# Shaping an Antibody Interface Against Ribosomal Protein bS18

The starting design is an antibody Fv whose heavy and light variable domains sit against a largely helical surface of bacterial small ribosomal subunit protein bS18. All structures and binding effects described here, however plausible, are predictions and have not been measured.

Target: MPKTLKKRKQYKRFRKPSCPFRGRTELIDYKDVYRLKKFVTTRGRILAPERTGVSPRCQRKLAVEIKKARYMALLPYNELI

Starting design: VH: QVQLQQSGPELVRPGASVKMSCKASGYTITSYSMHWVKQRPGQALEWIGMILPLFDETTLNQKFRGKATLNVDKSSNTAYMQLSSLTSEDSAVYYCARITRDSSYWGQGTTLTVSS VL: DIQMTQSPASLSASVGETVTITCRASENIYDYFTWYQQKQGKSPQLLVYNGNKLAEGVPSRFSGSGSGTQFSLKINSLQPEDFGGYFCQHIGGSAWTFGGGTKLEVK

Here is the predicted structure of the unmutated complex.
Amino acid sequence: MPKTLKKRKQYKRFRKPSCPFRGRTELIDYKDVYRLKKFVTTRGRILAPERTGVSPRCQRKLAVEIKKARYMALLPYNELI
Amino acid sequence: QVQLQQSGPELVRPGASVKMSCKASGYTITSYSMHWVKQRPGQALEWIGMILPLFDETTLNQKFRGKATLNVDKSSNTAYMQLSSLTSEDSAVYYCARITRDSSYWGQGTTLTVSS
Amino acid sequence: DIQMTQSPASLSASVGETVTITCRASENIYDYFTWYQQKQGKSPQLLVYNGNKLAEGVPSRFSGSGSGTQFSLKINSLQPEDFGGYFCQHIGGSAWTFGGGTKLEVK
């Protein structure tokens, strides 16, 4: 049991998706709120790049555009309650 | 209490430019976007564009590119819109508005009349 | 840009009647949708946001429904103060497009 469970966990843990923007920062725009919603949780937290596969360059742009969308009240801020 | 106070009516000749103002009170203008809206008598609202003062970023409806210019003076807490190359089609009431997903605050409107 | 088709353009009804106004978006806008009321000579006022949530102070006889591309505003038991203009708006995108409006008039 313990050996088999560890193997299955390790076998599955390395399936990181490829960058959904293919490294193209111009595809990331706060005006496209429906696309941006896919990168925040229902409580408003920005998903980690380890979950989404977003490249480092695109992750920086994504954070900026989400900040604009939050400013517009189109996306929520991170909610603690 | 949030209020948007717009400048008074304008009567101008065709071909001229006009600059109208929208003074915000009850909040700091850089904290929200500002929208501009056109309404001709008895007609629908038409979205002109928005400015995001915190980011110094403007987005215009394609119909108004080259017609409208949006600015904000942070020190006076005032948004501005300039309309250029005026024609009779530009005669309307113009609103400034602070619009978010779940709130809106509108100015009282500025009437622009373009006549020979 | 997203197009917002609002209908009817005008509507006559009596006090106490129930009316429905509709707005169709040219593509999926989820719940990024707002209804406004505009009295003659006045600025628009928020009625419904997120497609179905009443703004503060709006009477419960107003209700919004729909999501995606089809949205409705229902006014139950019309009161004299309900006559006037109604507009929908898409919230977001490259153009924050308004519908063409509905004039609600007393019969």

Residues are numbered sequentially along each chain, without a standard antibody numbering scheme. Heavy CDR-H1 and CDR-H2 gather around target Y71 and M72, with heavy E57 forming a salt bridge to target K68. Light Y30, Y32 and H90 meet target Y34, while light W96 rests on target M72 and L74. Each mutant is compared with the parent sequence, the best design up to that point.

## 1. Heavy position 101

The substitution is R to K at heavy position 101, in CDR-H3, where the arginine lies near the like charge of target K37. The predicted effect is neutral, and the parent sequence stays.

The lysine packs against target A73 and L74 and forms a main-chain hydrogen bond with M72. It remains positively charged, and its new contacts bring no evident gain.

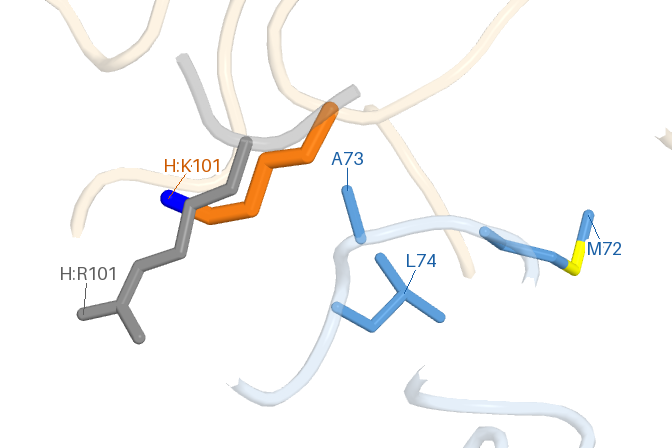
Heavy R to K at position 101 near target M72, A73 and L74, with the old side chain gray, the new one orange and target residues blue. Throughout, dashed lines are the polar contacts of just the one model drawn; the text counts only contacts that most of the models share.

## 2. Heavy positions 50 and 55

This mutant combines M to W at heavy position 50 with F to D at heavy position 55. The methionine lies against target Y30, K31 and M72, and the phenylalanine against K67, K68 and Y71. The predicted effect is negative.

No reliable binding pose emerges. Tryptophan may crowd its site, or aspartate may be a poor replacement for an aromatic surface despite the nearby lysines.

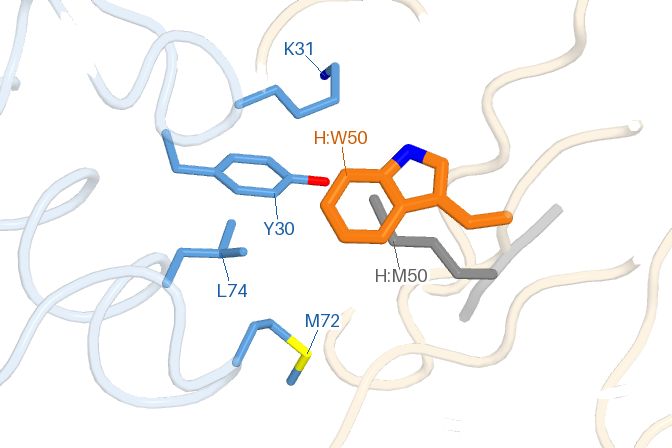
Heavy M to W at position 50, with target Y30, K31, M72 and L74.

## 3. Heavy position 32

In CDR-H1, the substitution is Y to I at heavy position 32, whose backbone hydrogen-bonds to target Y71. The modelled interface improves, and this mutant becomes the parent sequence.

The bond survives, and others appear from the heavy L54 backbone to target Y71 and from heavy T59 to target Y30. The compact, branched isoleucine may help the neighbouring loops settle.

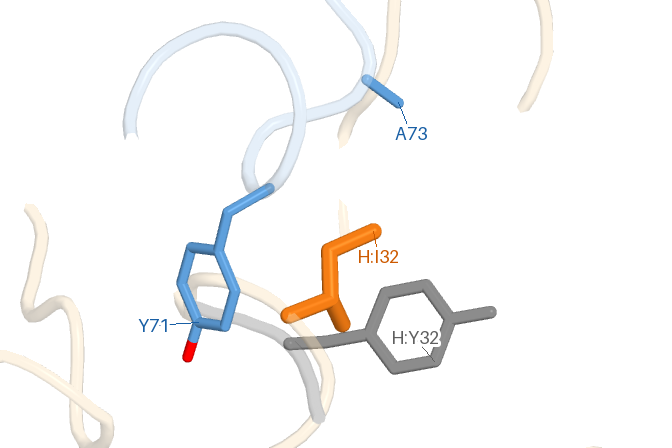
Heavy Y to I at position 32, beside target Y71 and A73.

## 4. Heavy positions 32 and 101

Here I to L at heavy position 32 accompanies R to H at heavy position 101. The isoleucine's backbone bonds to target Y71, and the arginine packs on L74 near K37. The modelled interface deteriorates, so neither is kept.

Leucine preserves the backbone bond. Histidine bonds to the target A73 backbone but gives up the L74 packing. Either that loss or the altered branching at position 32 could be responsible.

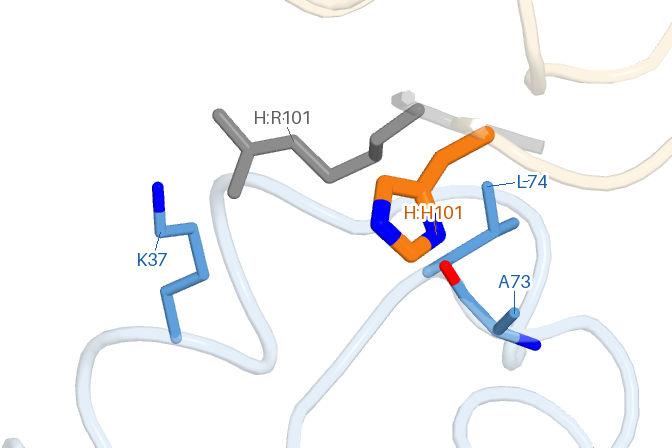
Heavy R to H at position 101, with target K37, A73 and L74.

## 5. Heavy position 100 and light position 94

The substitutions are T to F at heavy position 100, which packs on target A73, and S to D at light position 94, which only grazes target K31. Together they have a negative predicted effect.

Phenylalanine still meets A73, and aspartate forms a salt bridge with K31. Heavy S33 and light D31 also gain contacts. However, the hydrogen bonds from light H90 to target Y34 and light G93 to target K31 disappear, as does heavy R101's packing on L74. These losses may outweigh the new charge pair.

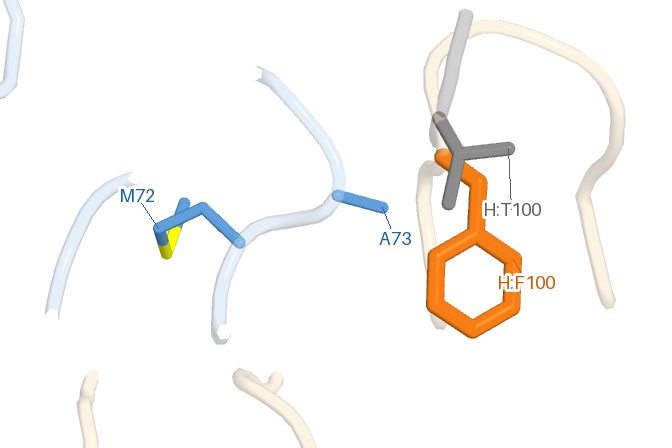
Heavy T to F at position 100, near target M72 and A73.

## 6. Heavy positions 55 and 59

Next comes F to L at heavy position 55 with T to Q at heavy position 59. The phenylalanine covers target K67, K68 and Y71, while the threonine bonds to Y30 and touches K31. The modelled interface deteriorates sharply.

The mutant cannot be placed on the target with confidence. As in mutant 2, position 55 has lost its ring, which suggests that a flat surface matters there, although each case includes a second substitution.

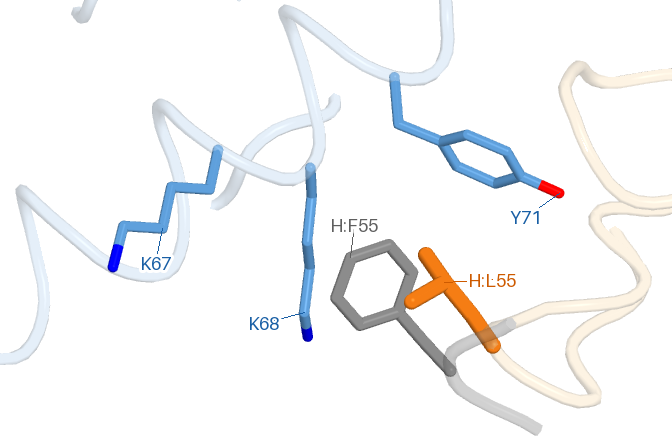
Heavy F to L at position 55, with target K67, K68 and Y71.

## 7. Heavy position 33

This mutant carries S to D at heavy position 33, where the serine is in marginal contact with target Y71 and M72. The predicted effect is negative.

Aspartate packs against M72, but a methionine cannot compensate its charge. The cost of withdrawing a carboxylate from water probably exceeds the benefit of closer contact.

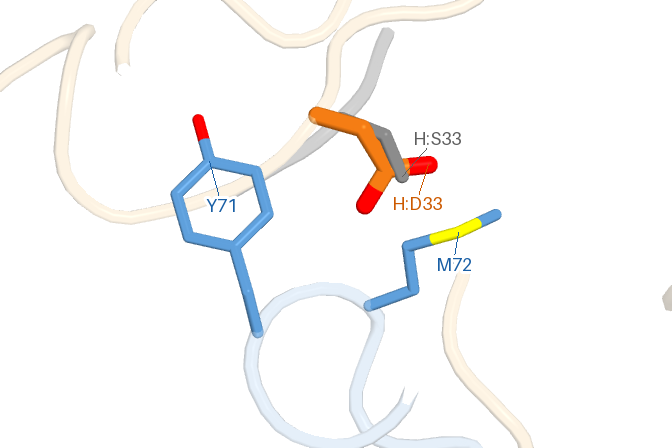
Heavy S to D at position 33, beside target Y71 and M72.

## 8. Light position 93

In CDR-L3, the substitution is G to P at light position 93. The glycine shares a main-chain hydrogen bond with target K31. The modelled interface deteriorates.

Proline packs on target K31 and V33, and light I29 gains a backbone bond to target Y34, but the original bond is gone. Proline has no amide hydrogen and restricts the backbone, so it may disturb a loop shape that glycine allows.

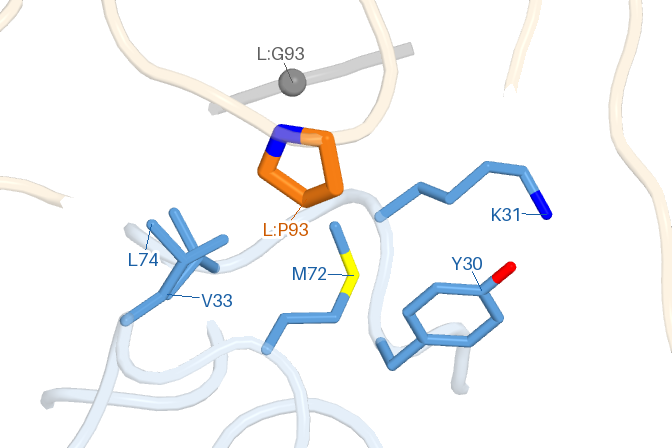
Light G to P at position 93, with the old binder overlaid on the new pose, near target Y30, K31 and V33.

## 9. Light position 93

The same glycine, bonded to the target K31 backbone, now undergoes G to D at light position 93. The predicted effect is negative, leaving the parent sequence unchanged.

Aspartate only brushes target K31 and Y34, losing the backbone bond and forming no salt bridge. Taken with the proline mutant, this suggests that the position benefits from glycine's small size or conformational freedom.

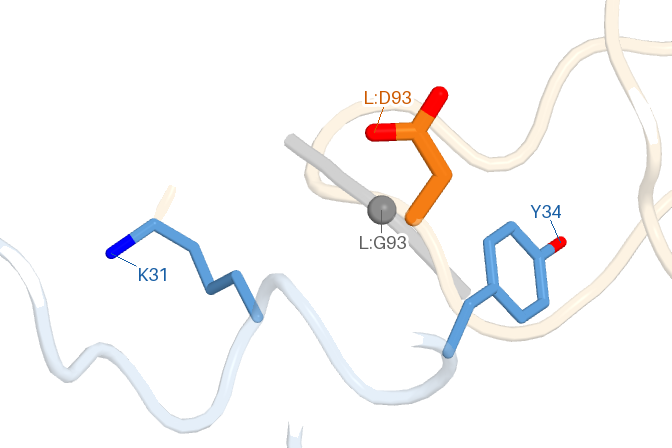
Light G to D at position 93, with target K31 and Y34.

## 10. Heavy positions 55 and 101

This mutant pairs F to Y at heavy position 55 with R to K at heavy position 101. The phenylalanine rests on target K67, K68 and Y71, and the arginine on L74, close to K37. The predicted effect is positive, and both substitutions enter the parent sequence.

Tyrosine keeps the packing on K68 and Y71. Lysine touches A73 and L74 only lightly, with no close approach to K37, and heavy T59 loses its bond to target Y30. A more polar ring may suit the lysine-rich surface, or repulsion may ease. Lysine alone is neutral in mutant 1, but that background differs, so the credit remains shared.

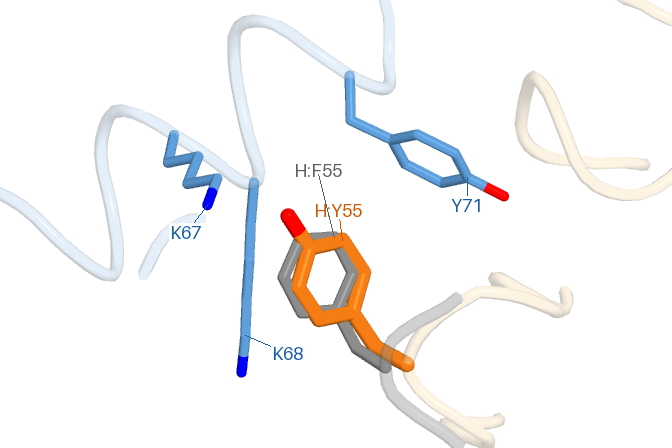
Heavy F to Y at position 55, with target K67, K68 and Y71.

## 11. Heavy position 56

The substitution is D to G at heavy position 56, a CDR-H2 residue with no persistent target contact. The modelled interface deteriorates.

Glycine makes no steady contact either, so contacts do not explain the result. It might loosen the loop, or remove a negative charge that complements this basic target.

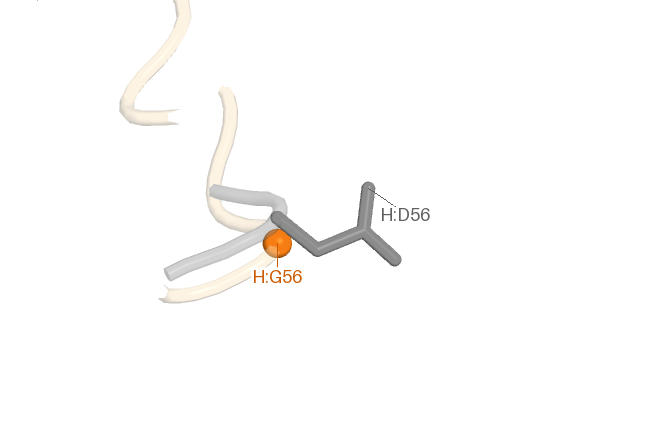
Heavy D to G at position 56, with no target residue close enough to show.

## 12. Heavy positions 32 and 55

Here I to N at heavy position 32 joins Y to F at heavy position 55. The isoleucine bonds to target Y71 through its backbone, and the tyrosine packs on K68 and Y71. For the pair, the predicted effect is negative.

The backbone bond persists and phenylalanine regains K67. Heavy S33 and T100 pick up target M72, while heavy M50 trades target K31 for Y30. These contacts offer no clear explanation, and either substitution could carry the cost.

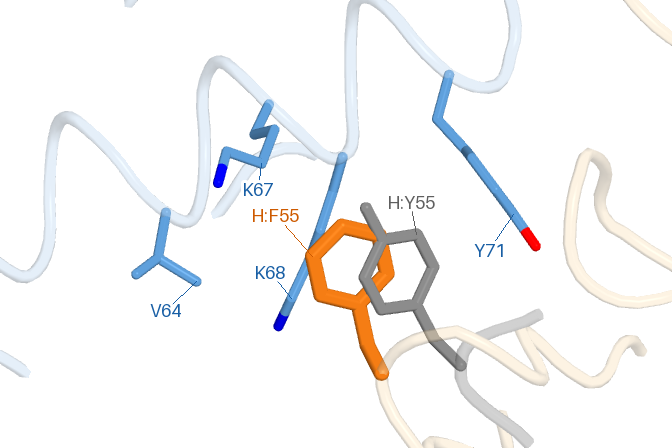
Heavy Y to F at position 55, near target V64, K67, K68 and Y71.

## 13. Heavy positions 32 and 101

The substitutions are I to Y at heavy position 32, whose backbone bonds to target Y71, and K to L at heavy position 101, which skims A73 and L74. The predicted effect is strongly negative.

Tyrosine retains the bond, and leucine merely grazes A73. Reversing the gain of mutant 3 probably contributes, and leucine may add a penalty, but such small contact changes do not account for so large a decline.

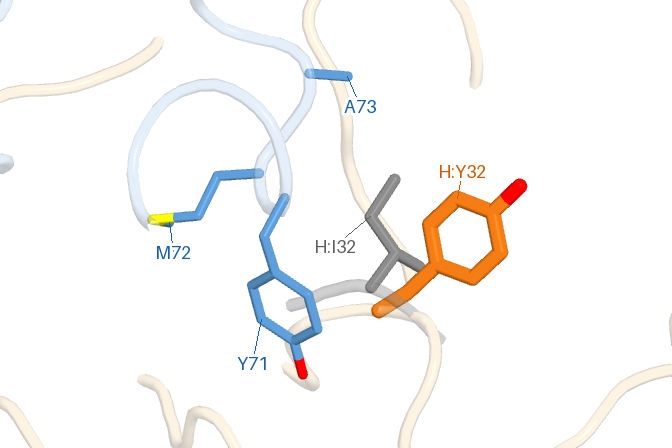
Heavy I to Y at position 32, with target Y71, M72 and A73.

## 14. Heavy position 54

This mutant has L to G at heavy position 54. The leucine both packs against target Y71 and bonds to it through the backbone. The modelled interface deteriorates.

Glycine keeps the hydrogen bond but loses the packing, suggesting that nonpolar cover for the Y71 ring is valuable in itself.

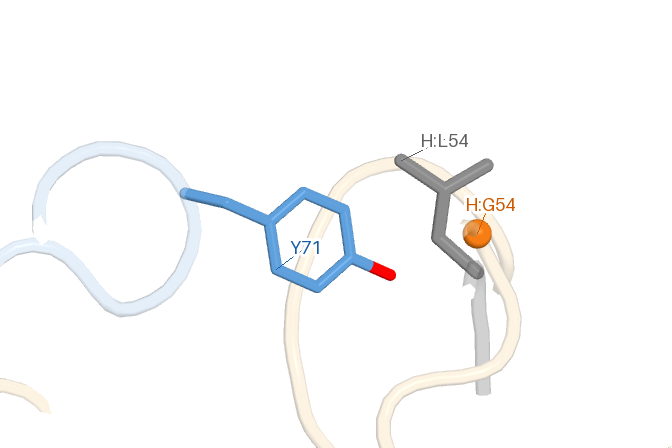
Heavy L to G at position 54, beside target Y71.

## 15. Light position 95

In CDR-L3, the substitution is A to P at light position 95, which has no stable contact with the target. The modelled interface improves, and the proline joins the parent sequence.

Proline also stays clear of the target. Heavy I32 and S33 gain packing on target M72, and heavy K101 forms a main-chain bond with A73. Light W96 loses target L74, and light G93 loses its bond to K31, so that bond is evidently dispensable. Proline probably acts indirectly, by stiffening the loop in a useful shape.

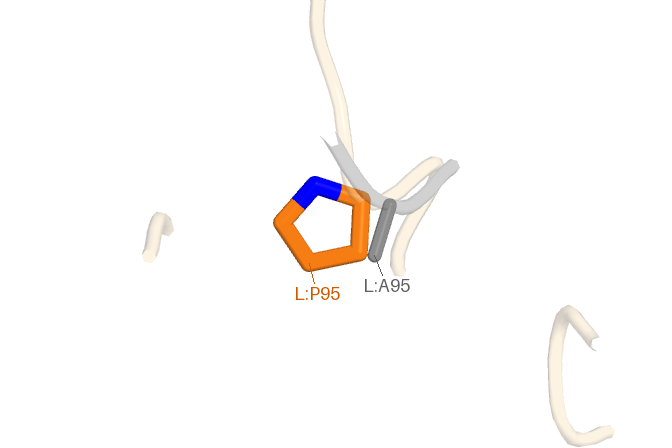
Light A to P at position 95, with no target residue near enough to draw.

## The resulting design

Mutant 15 is the best design overall, with a confidently modelled interface and a large predicted improvement over the start. It carries Y to I at heavy position 32, F to Y at heavy position 55, R to K at heavy position 101 and A to P at light position 95.

Final design: VH: QVQLQQSGPELVRPGASVKMSCKASGYTITSISMHWVKQRPGQALEWIGMILPLYDETTLNQKFRGKATLNVDKSSNTAYMQLSSLTSEDSAVYYCARITKDSSYWGQGTTLTVSS VL: DIQMTQSPASLSASVGETVTITCRASENIYDYFTWYQQKQGKSPQLLVYNGNKLAEGVPSRFSGSGSGTQFSLKINSLQPEDFGGYFCQHIGGSPWTFGGGTKLEVK

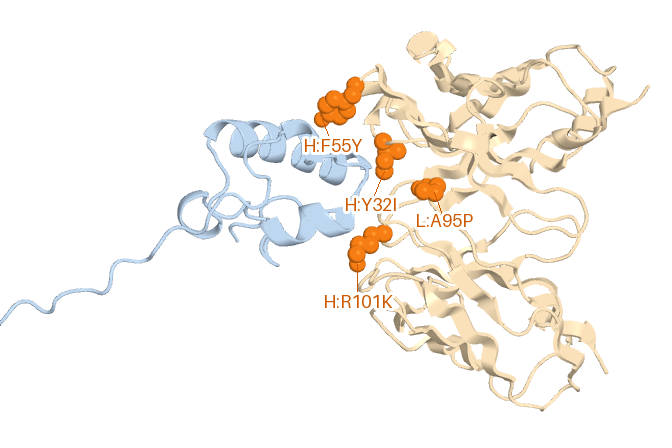
The whole final complex, with the target pale blue, the binder pale orange and side chains that differ from the start as orange spheres.

## What this target wants

The predictions favor nonpolar packing and backbone hydrogen bonds around target Y71 and M72. Heavy M50, L52, L54 and light W96 supply packing, together with isoleucine at heavy position 32 and a small, uncharged residue at 33. The favored CDR-H2 also has an aromatic ring at 55, retains D56 and pairs E57 with target K68. Heavy T100 and K101 meet target A73.

On the other side, light Y30, Y32 and H90 surround target Y34 with rings, and the backbones of light G92 and S94 bond to target V33 and K31. The models prefer glycine at light position 93 and proline at 95.

The predictions discourage stripping the cover from target Y71, placing a charge against M72, or adding acidic residues merely because lysines are nearby. Larger side chains at heavy positions 50, 59 and 100 also warrant caution, although they appear only in double mutants.